# Reshaping a minibinder against a RiboL-PSP-HEPN protein

The target was a bacterial RiboL-PSP-HEPN domain-containing protein.

Target sequence: MFNNSELNIQYNRIQQLIVKAKEFEPDDELRSHLTKYICVLCSGFIENSVFHAFSDIAENSCDSSVVLTYAKSQLFKIQNANSEKIRALAKSFNPEWHDVIRDYMQEENRGAAINYILKDRHNIAHGRDSDITIIKLEDYLNKTVEVIQYIENELNANEASA

Starting binder sequence: SEEERIAEVLRFLVKALPAALKGWSDEDKRRLLSYLSEDMREALSKRGMDDPFEPFYSSLEAKFGR

All structures were computed, and the effect of each replacement was judged from the predicted interface rather than measured.

## The hydrophobic face of helix 1

The first mutant was I6→S/E8→D/V9→R/A20→K. In the starting binder, I6 lay against target F24 and L30, E8 formed a salt bridge with target K20, V9 touched target K20 and L34, and A20 met target V40 and L41. The mutant was predicted to bind far more weakly, leaving the starting design as the incumbent. No reliable pose emerged, plausibly because three nonpolar contacts had become polar or charged, and such groups are costly to bury.

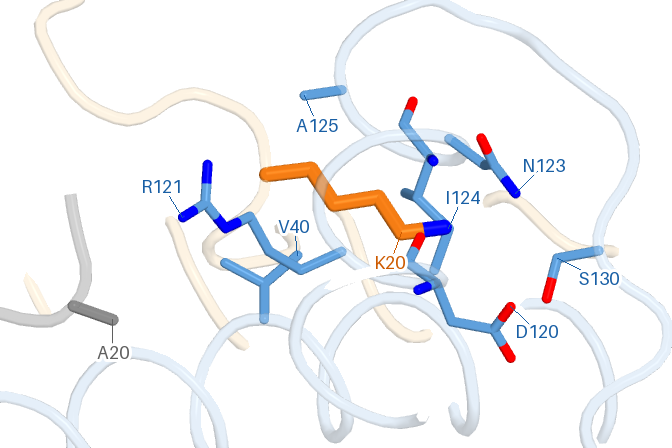
A20→K overlaid on the earlier pose near target V40, R121 and I124, with the old side chain gray, the new one orange and target residues blue. In every panel, a dashed line is a polar contact in that particular model; the text counts only contacts that most of the models share.

Next came V9→A/K15→R/L17→Q/L60→R. Binder V9 touched target K20 and L34, K15 sat near the similarly charged target R13, and L17 rested on target Y37 and L41; L60 had no lasting contact. The modelled interface deteriorated sharply, with no dependable placement. Shrinking V9 and making binder L17 polar may have removed useful hydrophobic surface.

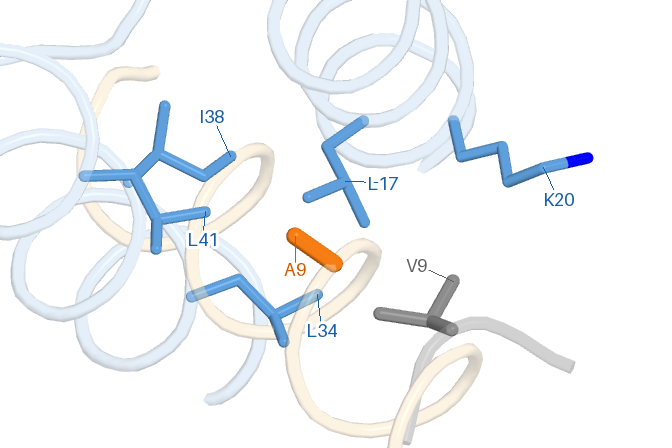
V9→A overlaid on the earlier pose, beside target L17, K20 and L34.

L13→Q/A20→L/D28→L/Y35→A spanned two binder helices. L13 had contacted target Y37, A20 target V40 and L41, and Y35 target G127, while D28 grazed target A125 and H126. This combination was expected to reduce affinity greatly. Its pose was uncertain, but glutamine may have suited the aromatic neighbour poorly, and leucine may have crowded the alanine's site.

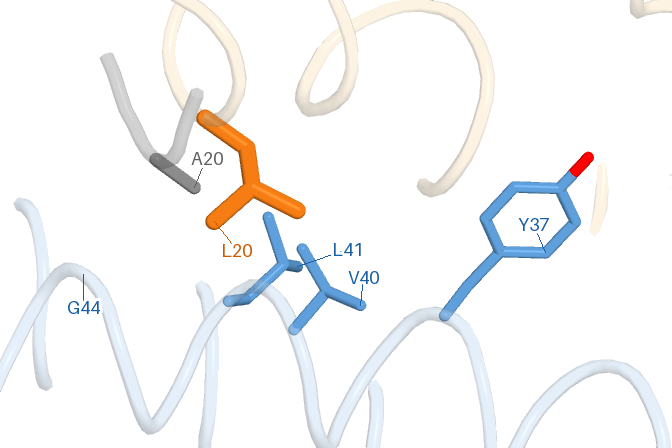
A20→L overlaid on the earlier pose, among target Y37, V40, L41 and G44.

In R5→H/A20→Q/R31→V/R47→Y, the alanine facing target V40 and L41 changed along with three arginines. R5 had brushed target E23, R31 touched target H126, and R47 paired with target D28 while leaning on target L30. Predicted binding was much worse, and the binder found no convincing position. Crowding at position 20 and removal of the salt bridge were both possible causes.

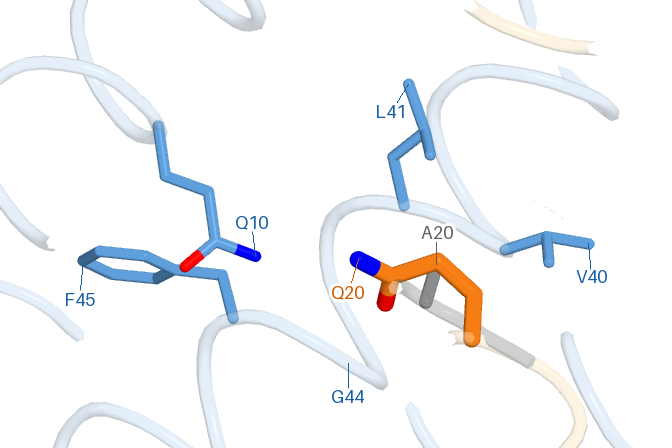
A20→Q with target V40, L41, G44 and F45.

## The loop, helix 2 and the surface around target Y37

F12→I/K22→R/Y35→R/L36→V was also made from the starting design. F12 had covered target Q16, L17 and K20, and the loop residue K22 touched target F76. On helix 2, Y35 met target G127, and L36 met target K36, Y37 and I124. The modelled interface improved greatly, and this mutant became the incumbent.

I12 now lay against target R13, L17 and K20, and V36 against target Y37. R22 kept the contact with target F76 and hydrogen-bonded to target N48. R35 formed a salt bridge with target D129, despite the nearby positive charge of target K36. Unchanged residues responded too: R31 hydrogen-bonded to the backbone of target A125, and D39 gained a salt bridge to target K36 and a hydrogen bond to target Y37. The added polar bonds probably outweighed some lost packing by binder L17, M40 and L44, though no single replacement could be credited.

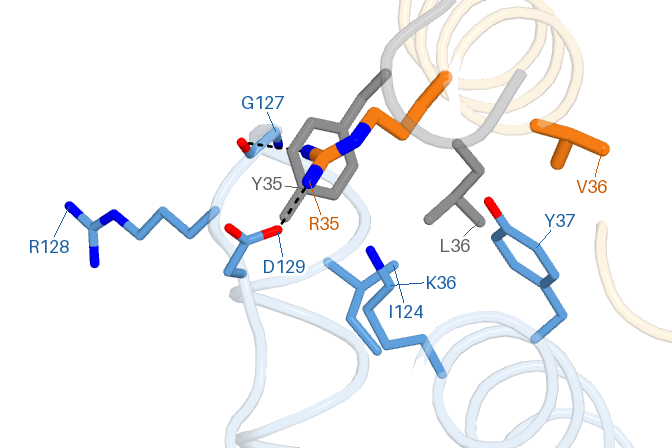
Y35→R and L36→V near target K36, Y37, G127 and D129.

A16→E/R31→D/D39→N/R47→M followed. A16 had touched target L41, R31 bonded to target A125, D39 engaged target H33, K36 and Y37, and R47 paired with target D28. These replacements were predicted to weaken binding severely. No trustworthy pose remained, perhaps because two salt bridges lost their charged partners while a carboxylate arrived beside a leucine.

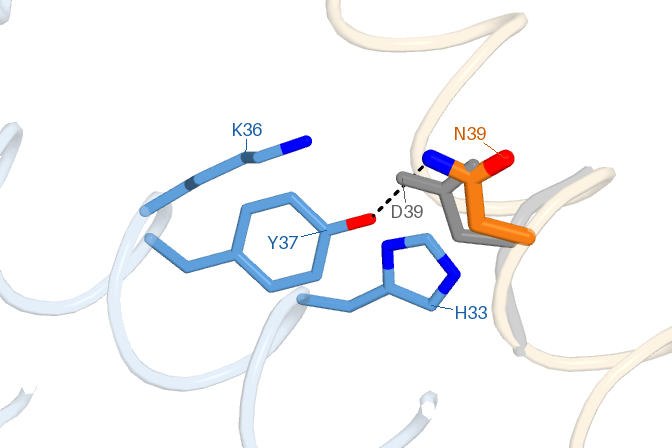
D39→N beside target H33, K36 and Y37.

L17→G/D39→I/K46→L altered the same aspartate, along with binder L17, which touched target L41, and K46, which paired with target E29. The mutant was predicted to bind far worse and could not be placed reliably. Nonpolar side chains cannot preserve salt bridges, and glycine may also have loosened helix 1.

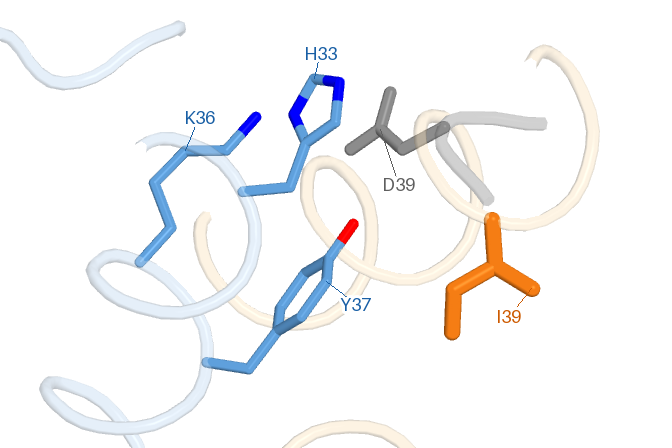
D39→I overlaid on the earlier pose, with target H33, K36 and Y37.

The next mutant was R5→H/I12→T/A16→I/D39→L. In the incumbent, R5 paired with target E23, I12 spanned target R13, L17 and K20, A16 touched target L41, and D39 bonded to target K36 and Y37. Expected affinity fell steeply.

H5 contacted target K20, E23 and F24, and I16 reached target R13 as well as L41. However, T12 retained only target L17, L39 only target H33, and binder R31 lost its hydrogen bond. The new contacts apparently could not repay these losses and the missing salt bridges.

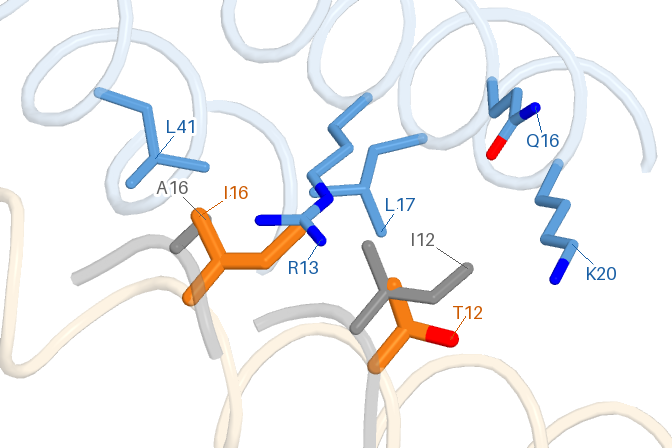
I12→T and A16→I among target R13, L17, K20 and L41.

L13→Q/A16→S/R47→M replaced a leucine lying on target L17 and Y37, an alanine on target L41, and the arginine paired with target D28. The modelled interface deteriorated badly, leaving the pose unresolved. Polar groups on the hydrophobic face were a likely liability, although the lost charge could also have mattered.

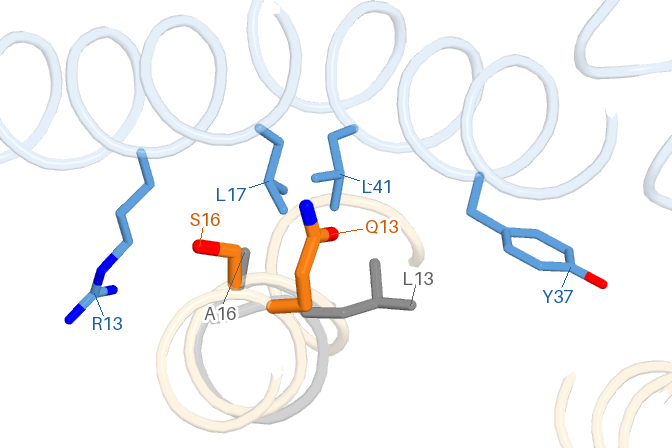
L13→Q and A16→S overlaid on the earlier pose, near target L17, Y37 and L41.

L32→Y/D39→E changed only helix 2. L32 had skimmed target Y37, V40 and I124, while D39 engaged target H33, K36 and Y37. The mutant was predicted to bind more tightly and became the incumbent.

Y32 settled against target V40, and E39 preserved both the salt bridge and the hydrogen bond. Elsewhere, I12 gained target Q16, while binder R5, R31 and M40 lost their links to target E23, A125 and H33, respectively. The larger ring may have filled a loosely packed spot while glutamate maintained the charge pairing.

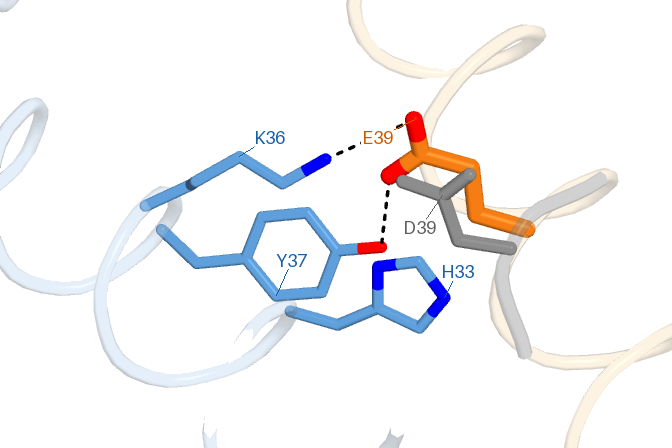
D39→E with target H33, K36 and Y37.

## The patches around target F24 and H33

In V9→I/K15→Q/M40→I, the old valine touched target K20 and L34, the lysine grazed target R13, and the methionine bridged target L30 and Y37. Predicted binding was essentially unchanged, so the incumbent stayed. I9 additionally reached target F24 and Q15 rested on target R13, but binder I40 and R47 no longer met target L30. Gains and losses may have cancelled.

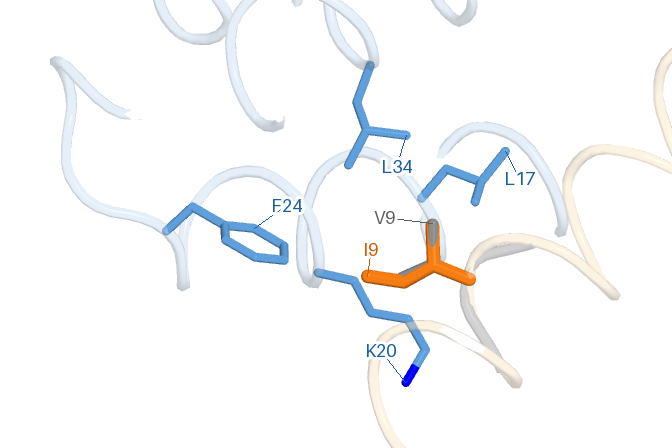
V9→I among target L17, K20, F24 and L34.

V9→I/R22→E/D26→P/Y32→F put the same valine replacement in different company. R22 had engaged target N48 and F76, Y32 touched target V40, and D26 had no stable partner. The modelled interface held about level, and the mutant was not kept.

I9 added target L17 and F24, F32 added target Y37 and I124, and binder R5 and R35 gained polar bonds. Meanwhile, E22 disengaged and I6 lost target F24. A cost in the loop may have masked benefits elsewhere.

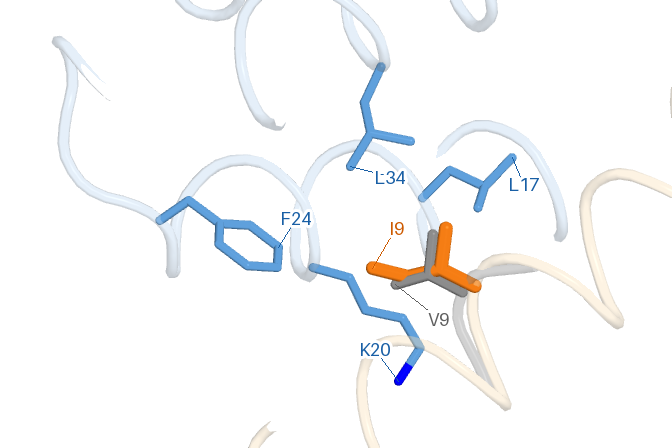
V9→I in this combination, beside target L17, K20, F24 and L34.

E39→D/E61→N shortened the glutamate that touched target H33 and bonded to target K36 and Y37, and changed a helix 3 residue with no steady contact. The pair was predicted to weaken binding. D39 kept only target H33, suggesting that the lost bonds mattered. Aspartate had made those bonds in an earlier incumbent, however, so length alone was no explanation, and E61→N could have contributed.

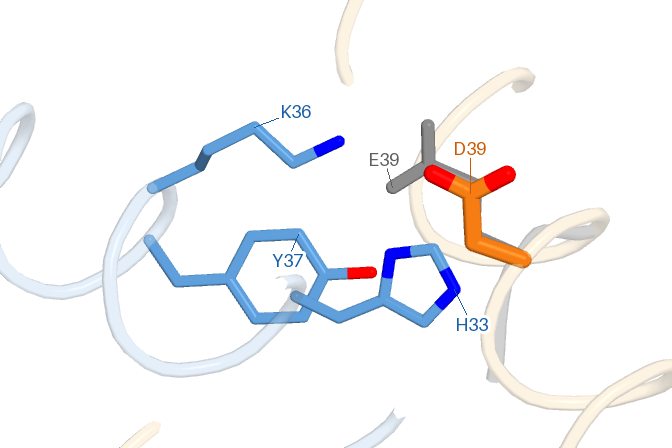
E39→D near target H33, K36 and Y37.

V9→I/E39→D/Y57→K shortened that glutamate again, enlarged the valine beside target K20 and L34, and replaced a helix 3 tyrosine with no persistent target contact. This combination was expected to enhance affinity, and it became the incumbent.

I9 reached target F24 and R5 regained its salt bridge with target E23, although D39 again touched only target H33. Extra hydrophobic contact may have helped, but V9→I had also appeared in two neutral mutants. The contacts did not reveal what Y57→K contributed.

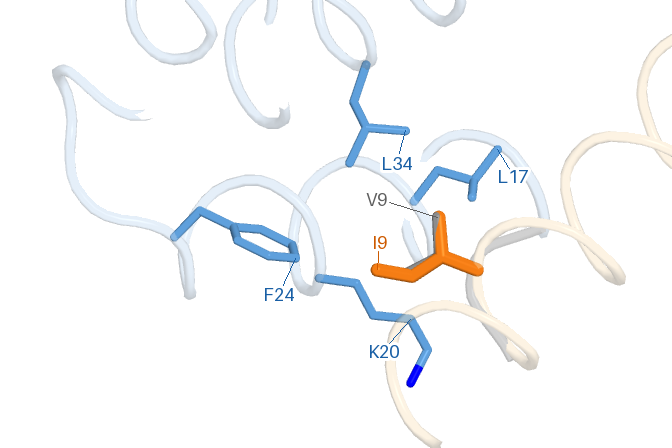
V9→I shown with target L17, K20, F24 and L34.

## The end of helix 1 and the loop

A19→P/A20→G/R22→K/R35→Y came next. The backbone of A19 hydrogen-bonded to target N48, A20 touched target L41, and R22 engaged target N48 and F76. R35 bonded to the backbone of target A125 and touched target G127. The mutant was predicted to bind much more weakly.

P19 and G20 lost steady contact, K22 kept only target F76, and Y35 merely brushed target I124, while packing shifted elsewhere. Proline and glycine may have disturbed the helix end, compounding the loss of hydrogen bonds.

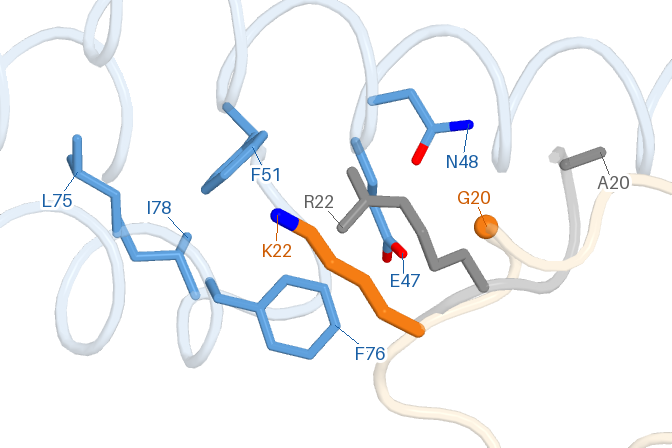
R22→K and A20→G near target N48, F51 and F76, with the old binder overlaid on the new pose.

## Contacts with target R13 and L30

K15→Q/M40→I/E54→R replaced a lysine resting on target R13, a methionine between target L30 and Y37, and a helix 3 glutamate without a steady partner. Expected affinity scarcely moved, and the incumbent remained. Q15 added a backbone hydrogen bond with target R13, whereas I40 kept only target Y37, possibly an even trade.

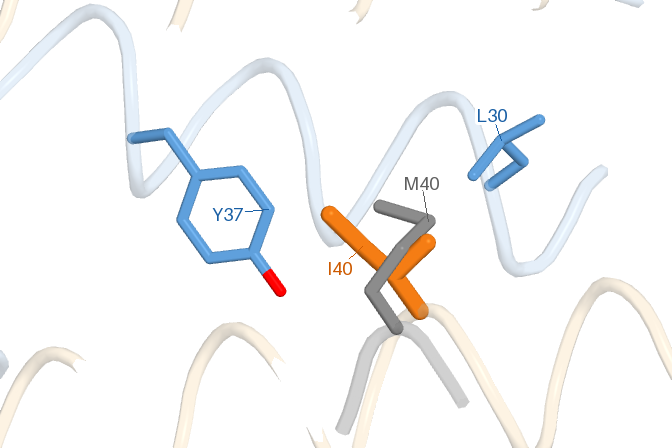
M40→I with target L30 and Y37.

E3→R/K15→Q/M40→I changed the same lysine and methionine together with binder E3, which had no regular target contact. The mutant was predicted to bind about as well as the incumbent and was not adopted. Q15 and I40 behaved as before, and V36 gained a backbone hydrogen bond with target Y37. An added bond evidently did not guarantee a better prediction.

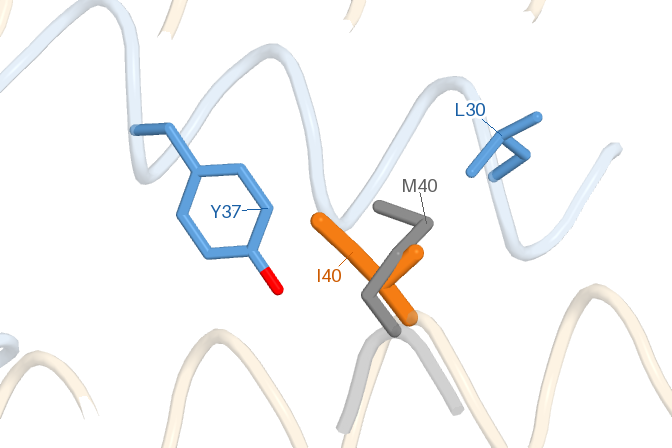
M40→I in this combination, beside target L30 and Y37.

## The whole interface

The best design carried V9→I/F12→I/K22→R/L32→Y/Y35→R/L36→V/Y57→K, with position 39 back at aspartate. Its interface was modelled with confidence, and it was predicted to bind far better than the starting design.

Final sequence: SEEERIAEILRILVKALPAALRGWSDEDKRRYLSRVSEDMREALSKRGMDDPFEPFKSSLEAKFGR

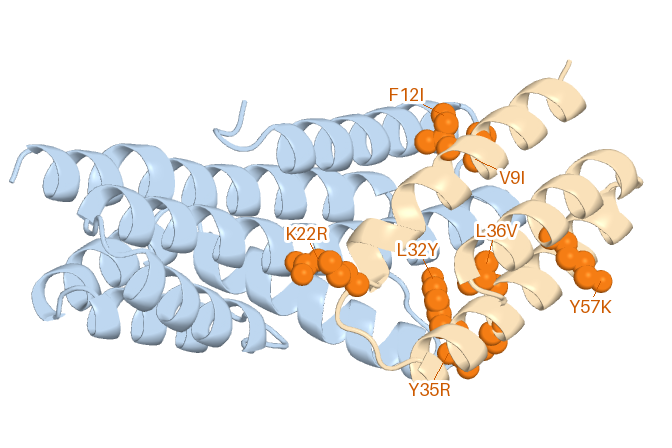
The final complex, with the target pale blue, the binder pale orange and side chains that differ from the start as orange spheres.

The predictions favored a continuous nonpolar face on binder helix 1. I6 and I9 covered the patch formed by target F24, L30 and L34, I12 lay over target L17, and binder L13, A16, L17 and A20 gathered around target L41. On helix 2, an aromatic residue at 32 met target V40, while V36 and M40 met target Y37.

Around that core, they favored complementary polar groups: R22 toward target N48 and F76, R35 toward the target segment from A125 to D129, and positive charges at 5, 46 and 47 opposite target E23, E29 and D28. Every incumbent had an acidic residue at 39, even when it made no salt bridge. Glutamine at 15 and isoleucine at 40 were tolerated.

The predictions argued against polar replacements on the nonpolar face, bulky residues at 20, proline or glycine in helix 1, and loss of charge at 39, 46 or 47. Each of these came with other replacements, so the warnings apply most firmly to the combinations tried.